# Shaping a nanobody against a DUF6455 domain protein

A lone phenylalanine is the only aromatic residue on the largely helical surface examined here, where it lies among aliphatic, polar and charged side chains. The target is a DUF6455 domain-containing protein from Roseobacteraceae, possibly a single domain of it, and the binder is a nanobody. All structures and binding effects described below are computed, and none has been measured.

Target sequence: MTDRTKTRRHAALLDGAARRAGVDLQEAAIAGALPFEGIGEAMQRCMACDDPDACARWQDSVCGVLPAGADGLPGFCRNRSLMAELGRQGG

Starting nanobody: QVQLQESGGGLVQAGGSLRLSCAASGSDLDGLMAGWYRQAPGKQREFVAISFGSRTRLAGSVKGRFTISRDNAKNTVYLQMNSLEPEDTAVYYCNVLEGFEGYWGQGTQVTVSA

Predicted structure:
């Protein structure tokens, strides 16, 4: 089921996971590390997630940026590889 | 719900200029990330320019020739294209992000003749 409520929820989850991995997706797009189509693909992967409630609970348990960066993201996150790549570019 | 209307494309001779417009409705562009992509026949869609707040970025191939700007009063993003070359021939697409939800225009054709 896809509607605006689901889209907005997954956008918030995507942004929240990225920030905890030390990645600002909008800044990555401005810097040229992530094309706009890449953000759309990340949203599609996030909207295909089987357990957004688990992602939300995990985010509620984490304050600030993870020391391990993207390696600290949950294993179920379909955007873990993307966040790892973007985090390495930020150095 | 953001809706985008592109305009300003057309046929121009090499060395000429065009200004593309992307008028938005359904949301205020101020504070949103907006940009331009292009796709030539048989090629992948290619980044051209992006604007976010006071920050802008242009692709290396168009830097110095193209400029991206906004007119918040008209809720419109522009792409000023100068010193056009045949290689700039493509369909140009406007793109806007709201809450990481991407919105695309239908595209406007730009054709640069030698």
């Amino acid at each position: 089921m896809t509607d605006r409520t689901k889209t907005r929820r997954h956008a918030a989850l995507l942004d929240g996971a990225a920030r905890r991995a030390g990645v600002d997706l909008q800044e990555a797009a401005i810097a040229g590390a992530l094309p706009f189509e890449g953000i759309g693909e990340a949203m599609q992967r996030c909207m295909a997630c089987d357990d957004p409630d688990a992602c939300a609970r995990w985010q509620d348990s984490v304050c600030g940026v993870l020391p391990a960066g993207a390696d600290g993201l949950p294993g179920f996150c379909r955007n873990r590889s993307l966040m790892a790549e973007l985090g390495r570019q930020g150095g | 719900q953001v809706q985008l209307q592109e305009s300003g494309g057309g046929l121009v001779q090499a060395g000429g200029s065009l200004r593309l417009s992307c008028a938005a409705s359904g949301s205020d562009l101020d504070g949103l990330m907006a940009g331009w992509y292009r796709q030539a026949p048989g090629k992948q869609r290619e980044f051209v320019a992006i604007s976010f707040g006071s920050r802008t970025r242009l692709a290396g191939s168009v830097k110095g020739r193209f400029t991206i700007s906004r007119d918040n009063a008209k809720n419109t993003v522009y792409l000023q294209m100068n010193s056009l070359e045949p290689e700039d021939t493509a369909v140009y697409y406007c793109n806007v992000l709201e809450g990481f939800e991407g919105y695309w225009g239908q595209g406007t054709q730009v054709t640069v003749s030698a």

Residues are numbered sequentially along each chain, without an antibody numbering scheme. Mutations always belong to the binder, and each candidate is compared with the parent, the best design up to that point.

## 1. Y103L

Under Y103L, the predicted affinity stays about the same. Neither the starting design, with tyrosine at this CDR3 position, nor the leucine variant settles into a reliable pose, so there are no contacts to interpret. The starting design remains the parent.

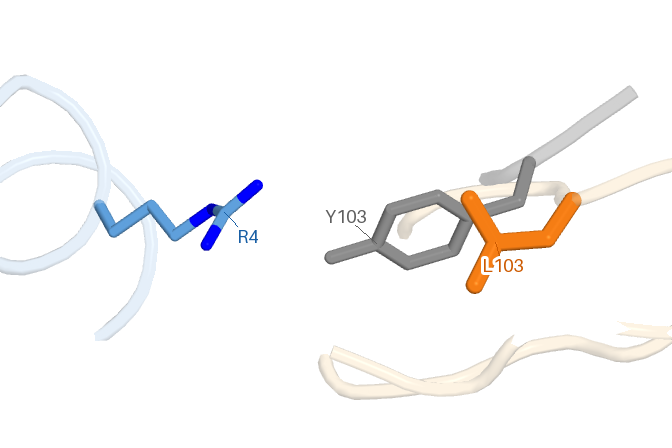
Y103L beside target R4, with the old side chain in gray, the new one in orange and target residues in blue, as in all close-ups. Dashes in these pictures mark polar contacts in a single prediction; only those that persist from model to model count as bonds in the text.

## 2. G99Q

G99Q is predicted to improve binding to the target. The glycine parent has no well-defined placement, whereas the new CDR3 glutamine rests against R8 on a target helix. Adding a side chain supplies contact surface and restricts the backbone, either of which may help the loop settle. Q99 is carried forward.

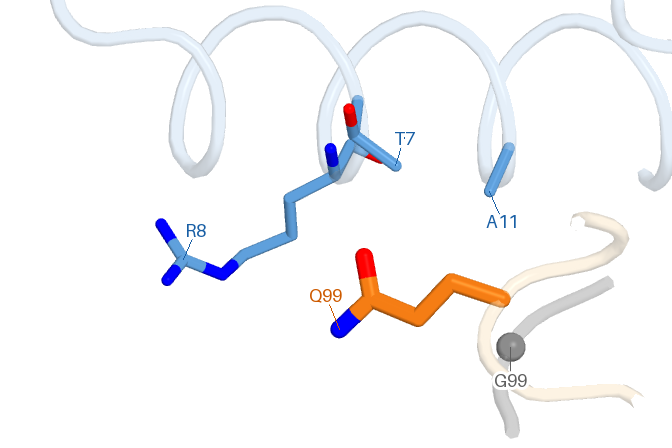
G99Q with target T7, R8 and A11.

## 3. I50V and F52V

Against the parent, the I50V and F52V variant loses on predicted affinity. In the parent's CDR2, I50 lies against target I30 and F36, and F52 against target Q26. With two smaller valines, the binder can no longer be placed with confidence. Lost packing is a plausible cause, although the two mutations cannot be judged separately. Both are discarded.

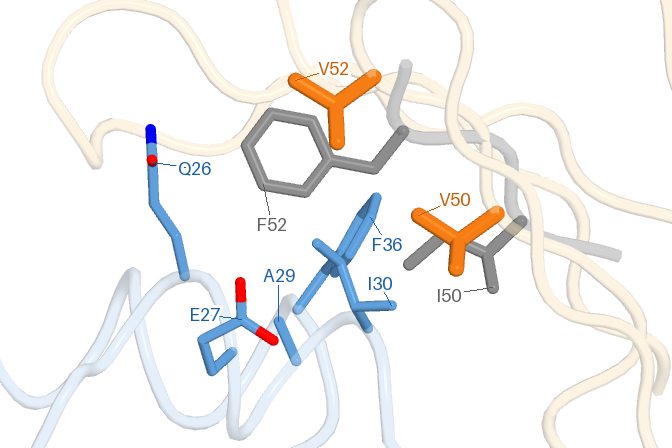
I50V and F52V with target Q26, E27, A29, I30 and F36.

## 4. R55D, N95K and L97M

For R55D, N95K and L97M together, the computed verdict is a loss. In CDR2, D55 still touches target I30 but gives up the arginine's salt bridge to target E27. In CDR3, K95 keeps the contact with target F36, and M97 those with F36 and I39, while framework Y37 loses its hydrogen bond to the F36 backbone. An acid near E27 is an obvious suspect, but no mutation is isolated. The parent stands.

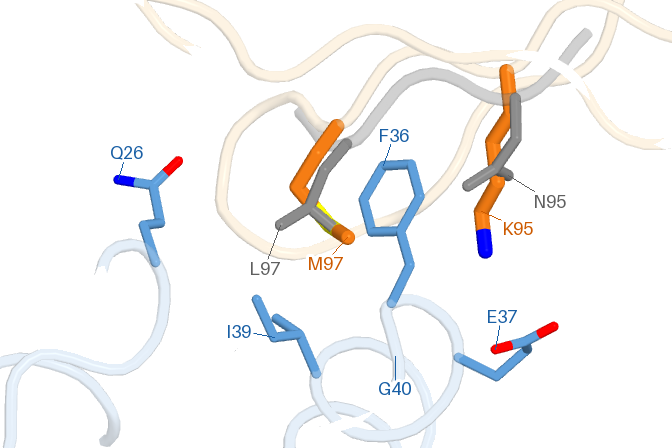
L97M and N95K with target Q26, F36, E37, I39 and G40.

## 5. F52L and E101L

With F52L and E101L on the binder, predicted affinity increases. Where F52 packs against target Q26, L52 only grazes Q26 and I30. In CDR3, E101 contacts just target T7, while L101 also reaches target M43 and M47. A leucine should suit these methionines better than a carboxylate does, though the gain belongs to the pair. Both mutations enter the parent.

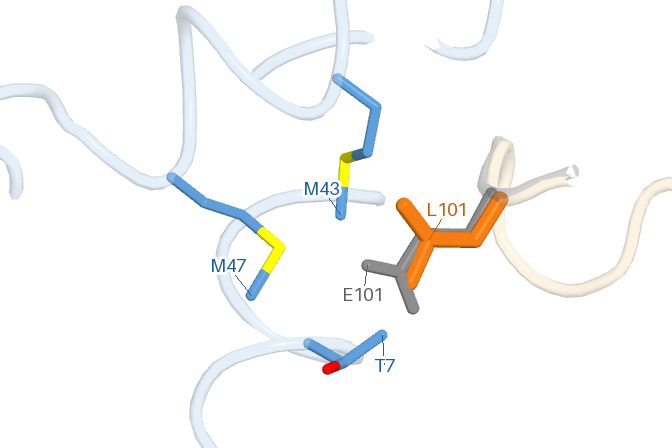
E101L with target T7, M43 and M47.

## 6. L32K, M33I and F100Y

In this model, L32K, M33I and F100Y appear to leave the nanobody better at binding. In CDR1, K32 brushes target Q26, where L32 has no stable contact. I33 keeps the methionine's packing against target Q26 and F36 but not A29, and both it and binder G31 gain backbone hydrogen bonds to Q26.

In CDR3, Y100 retains the phenylalanine's contacts with target A11, L14, D15, I39 and M43, exchanges Q26 for L25, and adds a hydrogen bond to D15. Binder W104 replaces I50 against target F36. These additional polar contacts may underlie the gain, and all three mutations are kept.

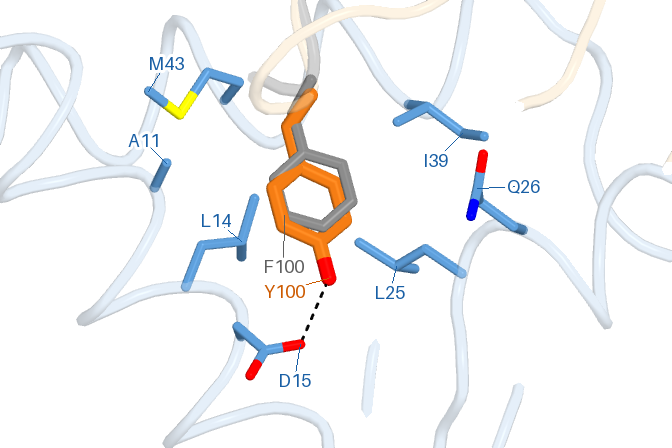
F100Y with target A11, L14, D15, L25, Q26, I39 and M43.

## 7. Y100R

Under Y100R, the predicted affinity moves downward. Arginine forms a salt bridge with target D15 in place of the tyrosine's hydrogen bond, and touches target Q26 instead of L25. The rest of this pocket is largely nonpolar, so the charge pair probably cannot compensate for losing the ring. Y100 stays.

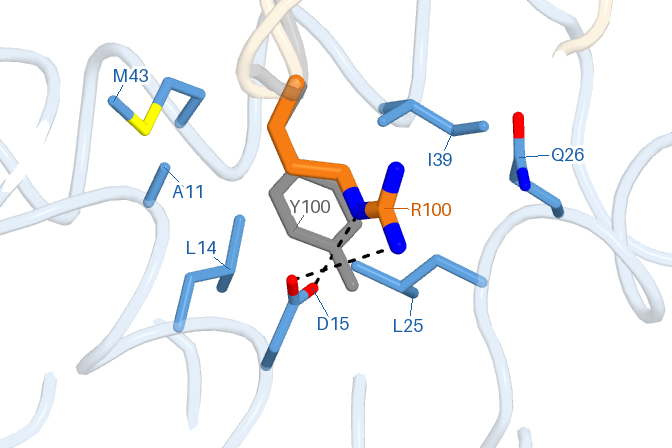
Y100R with target A11, L14, D15, L25, Q26, I39 and M43.

## 8. L52V

L52V is predicted to impair binding severely. Valine touches the same target residues as leucine, Q26 and I30, but the backbone hydrogen bonds from binder G31 and I33 to Q26 disappear, as does the bond from binder R57 to the target A29 backbone. New packing of R57 on target I30 and L101 on target T7 does not make up for this. The shorter side chain may shift how the neighbouring loops sit. L52 is retained.

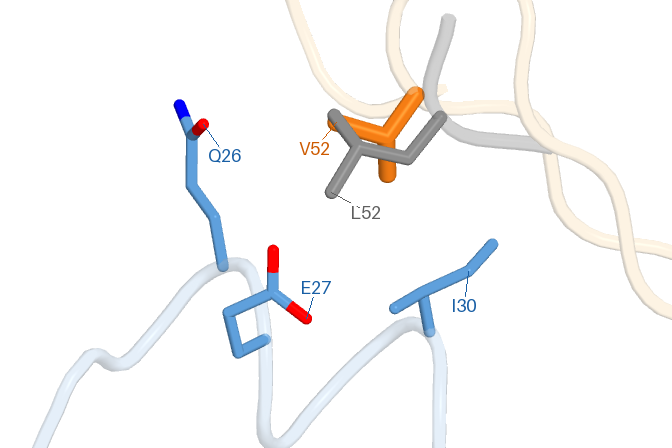
L52V with target Q26, E27 and I30.

## 9. Y100F

Against the parent, the Y100F variant loses on predicted affinity. Phenylalanine reproduces the tyrosine's packing but cannot hydrogen-bond to target D15, and binder I50 also slips away from target A29. Because only the hydroxyl is removed, this reversal of one mutation from candidate 6 is good evidence that the D15 bond contributes. The parent keeps its tyrosine.

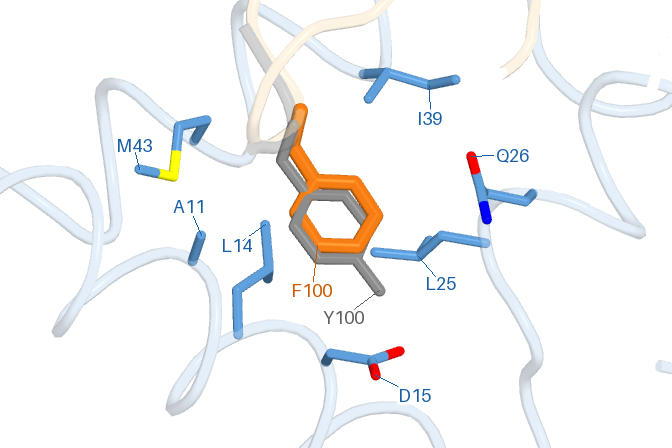
Y100F with target A11, L14, D15, L25, Q26, I39 and M43.

## 10. Y100H

For Y100H, the computed verdict is a loss. Histidine preserves the hydrogen bond to target D15, but its smaller, more polar ring no longer reaches target L25. Together with arginine and phenylalanine, this suggests that the pocket rewards both full nonpolar packing and a partner for D15. Of the four residues, only tyrosine provides both, and it remains in place.

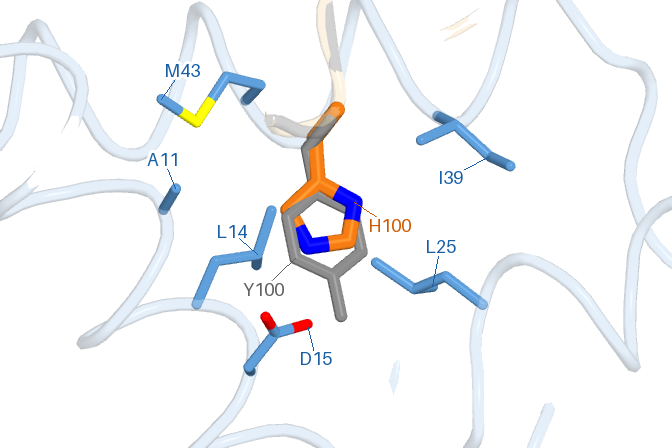
Y100H with target A11, L14, D15, L25, I39 and M43.

## 11. N95Y

With N95Y on the binder, predicted affinity decreases. Tyrosine contacts target F36 just as asparagine does, yet binder G31 and I33 lose their backbone hydrogen bonds to target Q26. Pairing two aromatic rings might seem attractive, but the extra bulk at the base of CDR3 may displace the binder. N95 is retained.

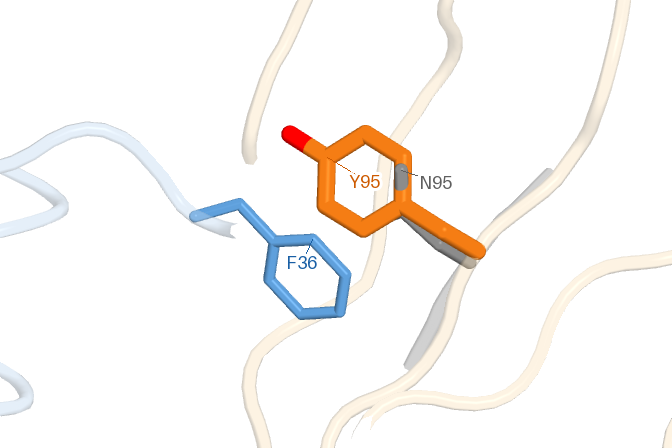
N95Y with target F36.

## 12. L52R

In this model, L52R appears to leave the nanobody worse at binding. Arginine keeps the leucine's contact with target Q26, loses that with I30, and makes no salt bridge despite the nearby target E27. Both CDR1 backbone bonds to Q26 are again missing, which suggests that a long, charged side chain fits this space poorly. The parent is unchanged.

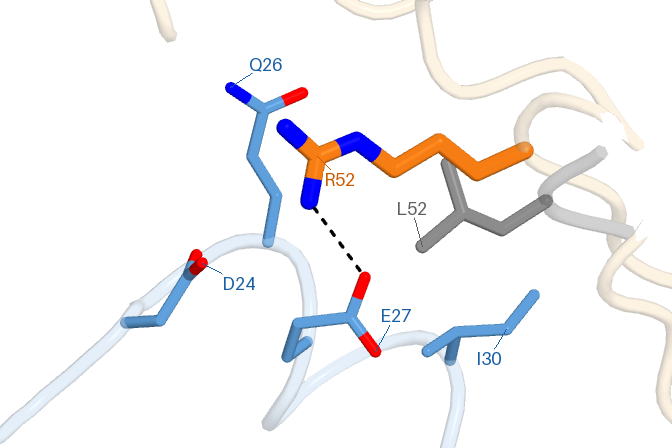
L52R with target D24, Q26, E27 and I30.

## 13. L52Y

Under L52Y, the predicted affinity falls. Tyrosine maintains packing against target Q26 and I30 and adds a hydrogen bond to Q26, while binder L101 gains target T7. However, Q26 loses both CDR1 backbone bonds and its contact with binder L97. Valine, arginine and tyrosine all forfeit those two bonds, so leucine's shape probably matters for keeping them aligned. L52 stays.

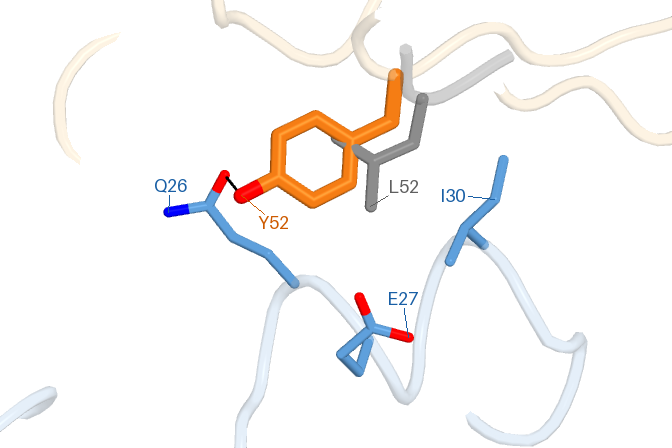
L52Y with target Q26, E27 and I30.

## 14. I50P

I50P is predicted to impair binding. Isoleucine lies against target A29 and I30, whereas proline contacts target F36 instead. Binder R57 loses its hydrogen bond to the target I30 backbone and its packing on G32, and binder L97 leaves target Q26. Proline, which constrains the backbone and lacks an amide hydrogen, may distort this part of CDR2. The mutation is dropped.

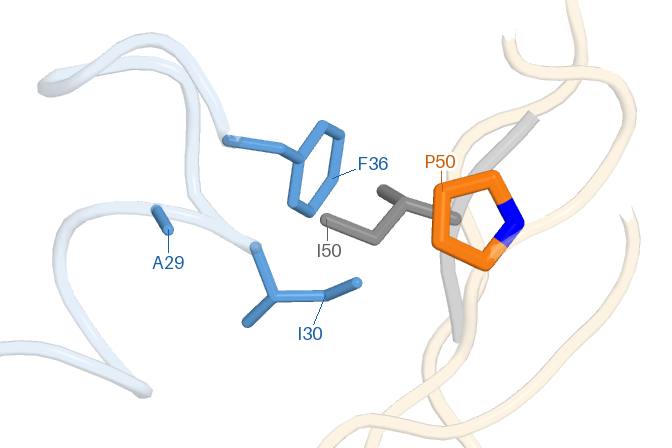
I50P with target A29, I30 and F36.

## 15. R55W and N95D

Against the parent, the R55W and N95D variant loses heavily on predicted affinity. The parent's R55 pairs with target E27 and packs on I30, and its N95 touches target F36; the variant has no dependable pose at all. Removing the salt bridge and putting a charge beside F36 could each contribute, but their effects cannot be separated. Neither mutation is kept.

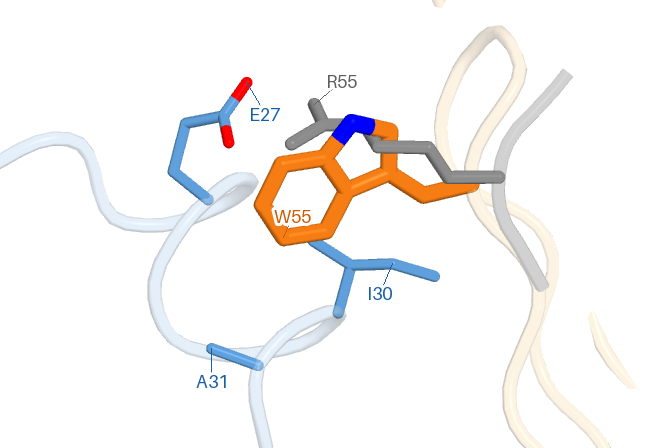
R55W, with the variant laid onto the parent's pose, beside target E27, I30 and A31.

## 16. R57H

For R57H, the computed verdict is a large loss. This CDR2 arginine hydrogen-bonds to the backbone of target A29 and I30 and lies against G32, whereas histidine merely packs on I30 and A31. Binder I50 gains target F36, but Q26 loses its CDR1 bonds and its contact with binder L97. Histidine probably lacks the reach and the multiple donors needed to engage the carbonyls at this helix end. R57 remains.

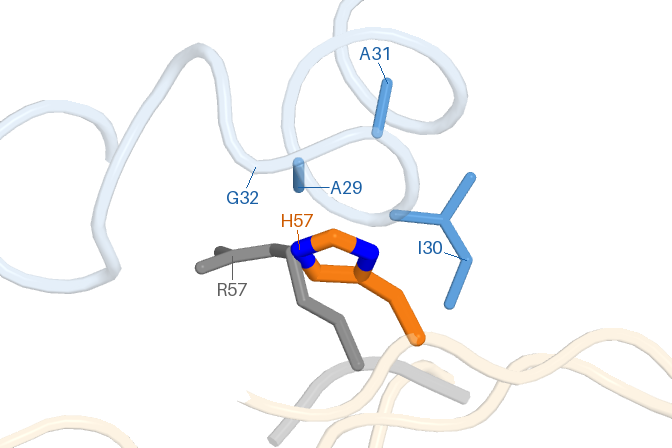
R57H with target A29, I30, A31 and G32.

## 17. K32S

With K32S on the binder, predicted affinity decreases sharply. Lysine only skims target Q26, and serine makes no lasting contact, a difference too small to explain the result. Elsewhere, the flanking G31 and I33 lose their bonds to Q26, and binder R57 leaves target G32. Binder Y37 gains a hydrogen bond to the target F36 backbone, and Y100 and L101 gain packing on target Q26 and T7, respectively. Lysine may act indirectly by supporting the CDR1 conformation, and it is retained.

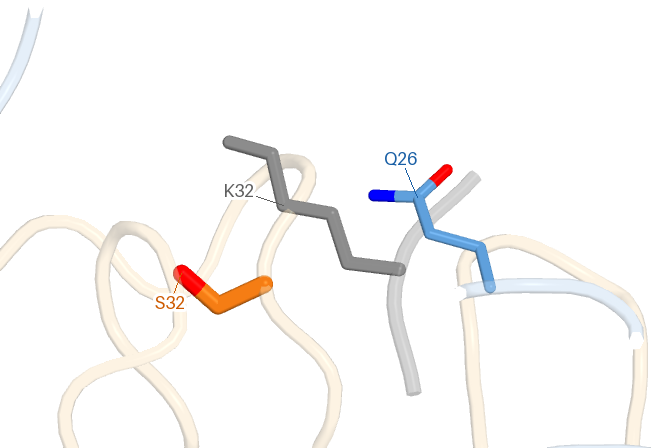
K32S with target Q26.

## 18. G102I

In this model, G102I appears to leave the nanobody far better at binding. The CDR3 glycine scarcely meets target F36, while isoleucine packs against F36, E37 and G40. Binder I50 regains F36 as W104 leaves it, and binder R57 trades its hydrogen bond to the target I30 backbone for packing on that residue. Target G40 has no side chain, so isoleucine plausibly fills a hollow beside the F36 ring. The mutation is carried forward.

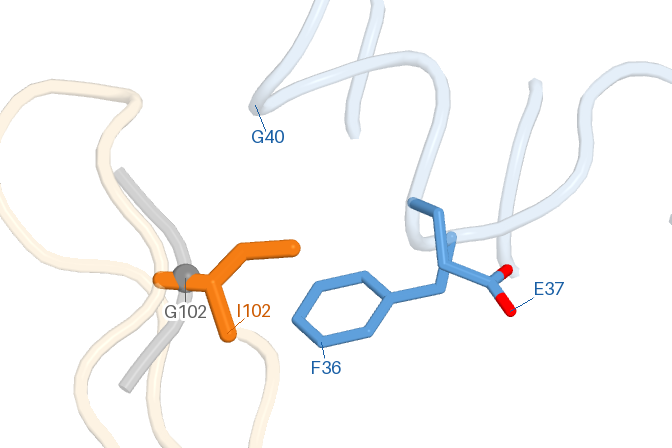
G102I with target F36, E37 and G40.

## The resulting design

Candidate 18 is the best design overall, carrying L32K, M33I, F52L, G99Q, F100Y, E101L and G102I. It has a confidently modelled interface and is predicted to bind far better than the starting nanobody.

Final sequence: QVQLQESGGGLVQAGGSLRLSCAASGSDLDGKIAGWYRQAPGKQREFVAISLGSRTRLAGSVKGRFTISRDNAKNTVYLQMNSLEPEDTAVYYCNVLEQYLIYWGQGTQVTVSA

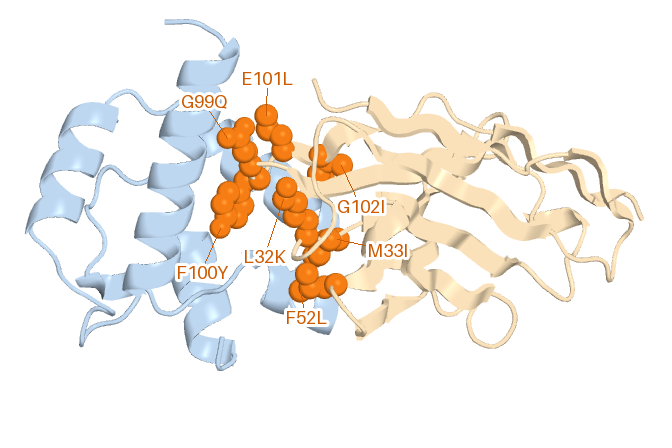
The final complex, with the target in pale blue, the binder in pale orange and side chains that differ from the start as orange spheres.

## What this target wants from a binder

The predictions favor close, largely aliphatic packing around target F36. Binder I33, I50, L97 and I102 provide it, alongside a compact N95 and framework Y37, which also hydrogen-bonds to target E37. In the adjoining pocket they favor tyrosine at binder position 100, with its ring among nonpolar residues and its hydroxyl bonded to target D15. On either side, Q99 meets target T7 and R8, and a hydrophobic L101 meets target M43.

Target Q26 is best served by backbone hydrogen bonds from binder G31 and I33, apparently supported by lysine at 32 and leucine at 52. The models also favor arginine at 57, reaching the target A29 backbone. Arginine at 55 pairs with target E27, although it is never changed alone.

The computed results argue against proline at 50, a bulky ring at 95, shorter side chains at 32 or 57, and the tested replacements for L52 and Y100. A new local hydrogen bond or salt bridge is not enough when it costs packing in the tyrosine pocket or the backbone bonds to target Q26.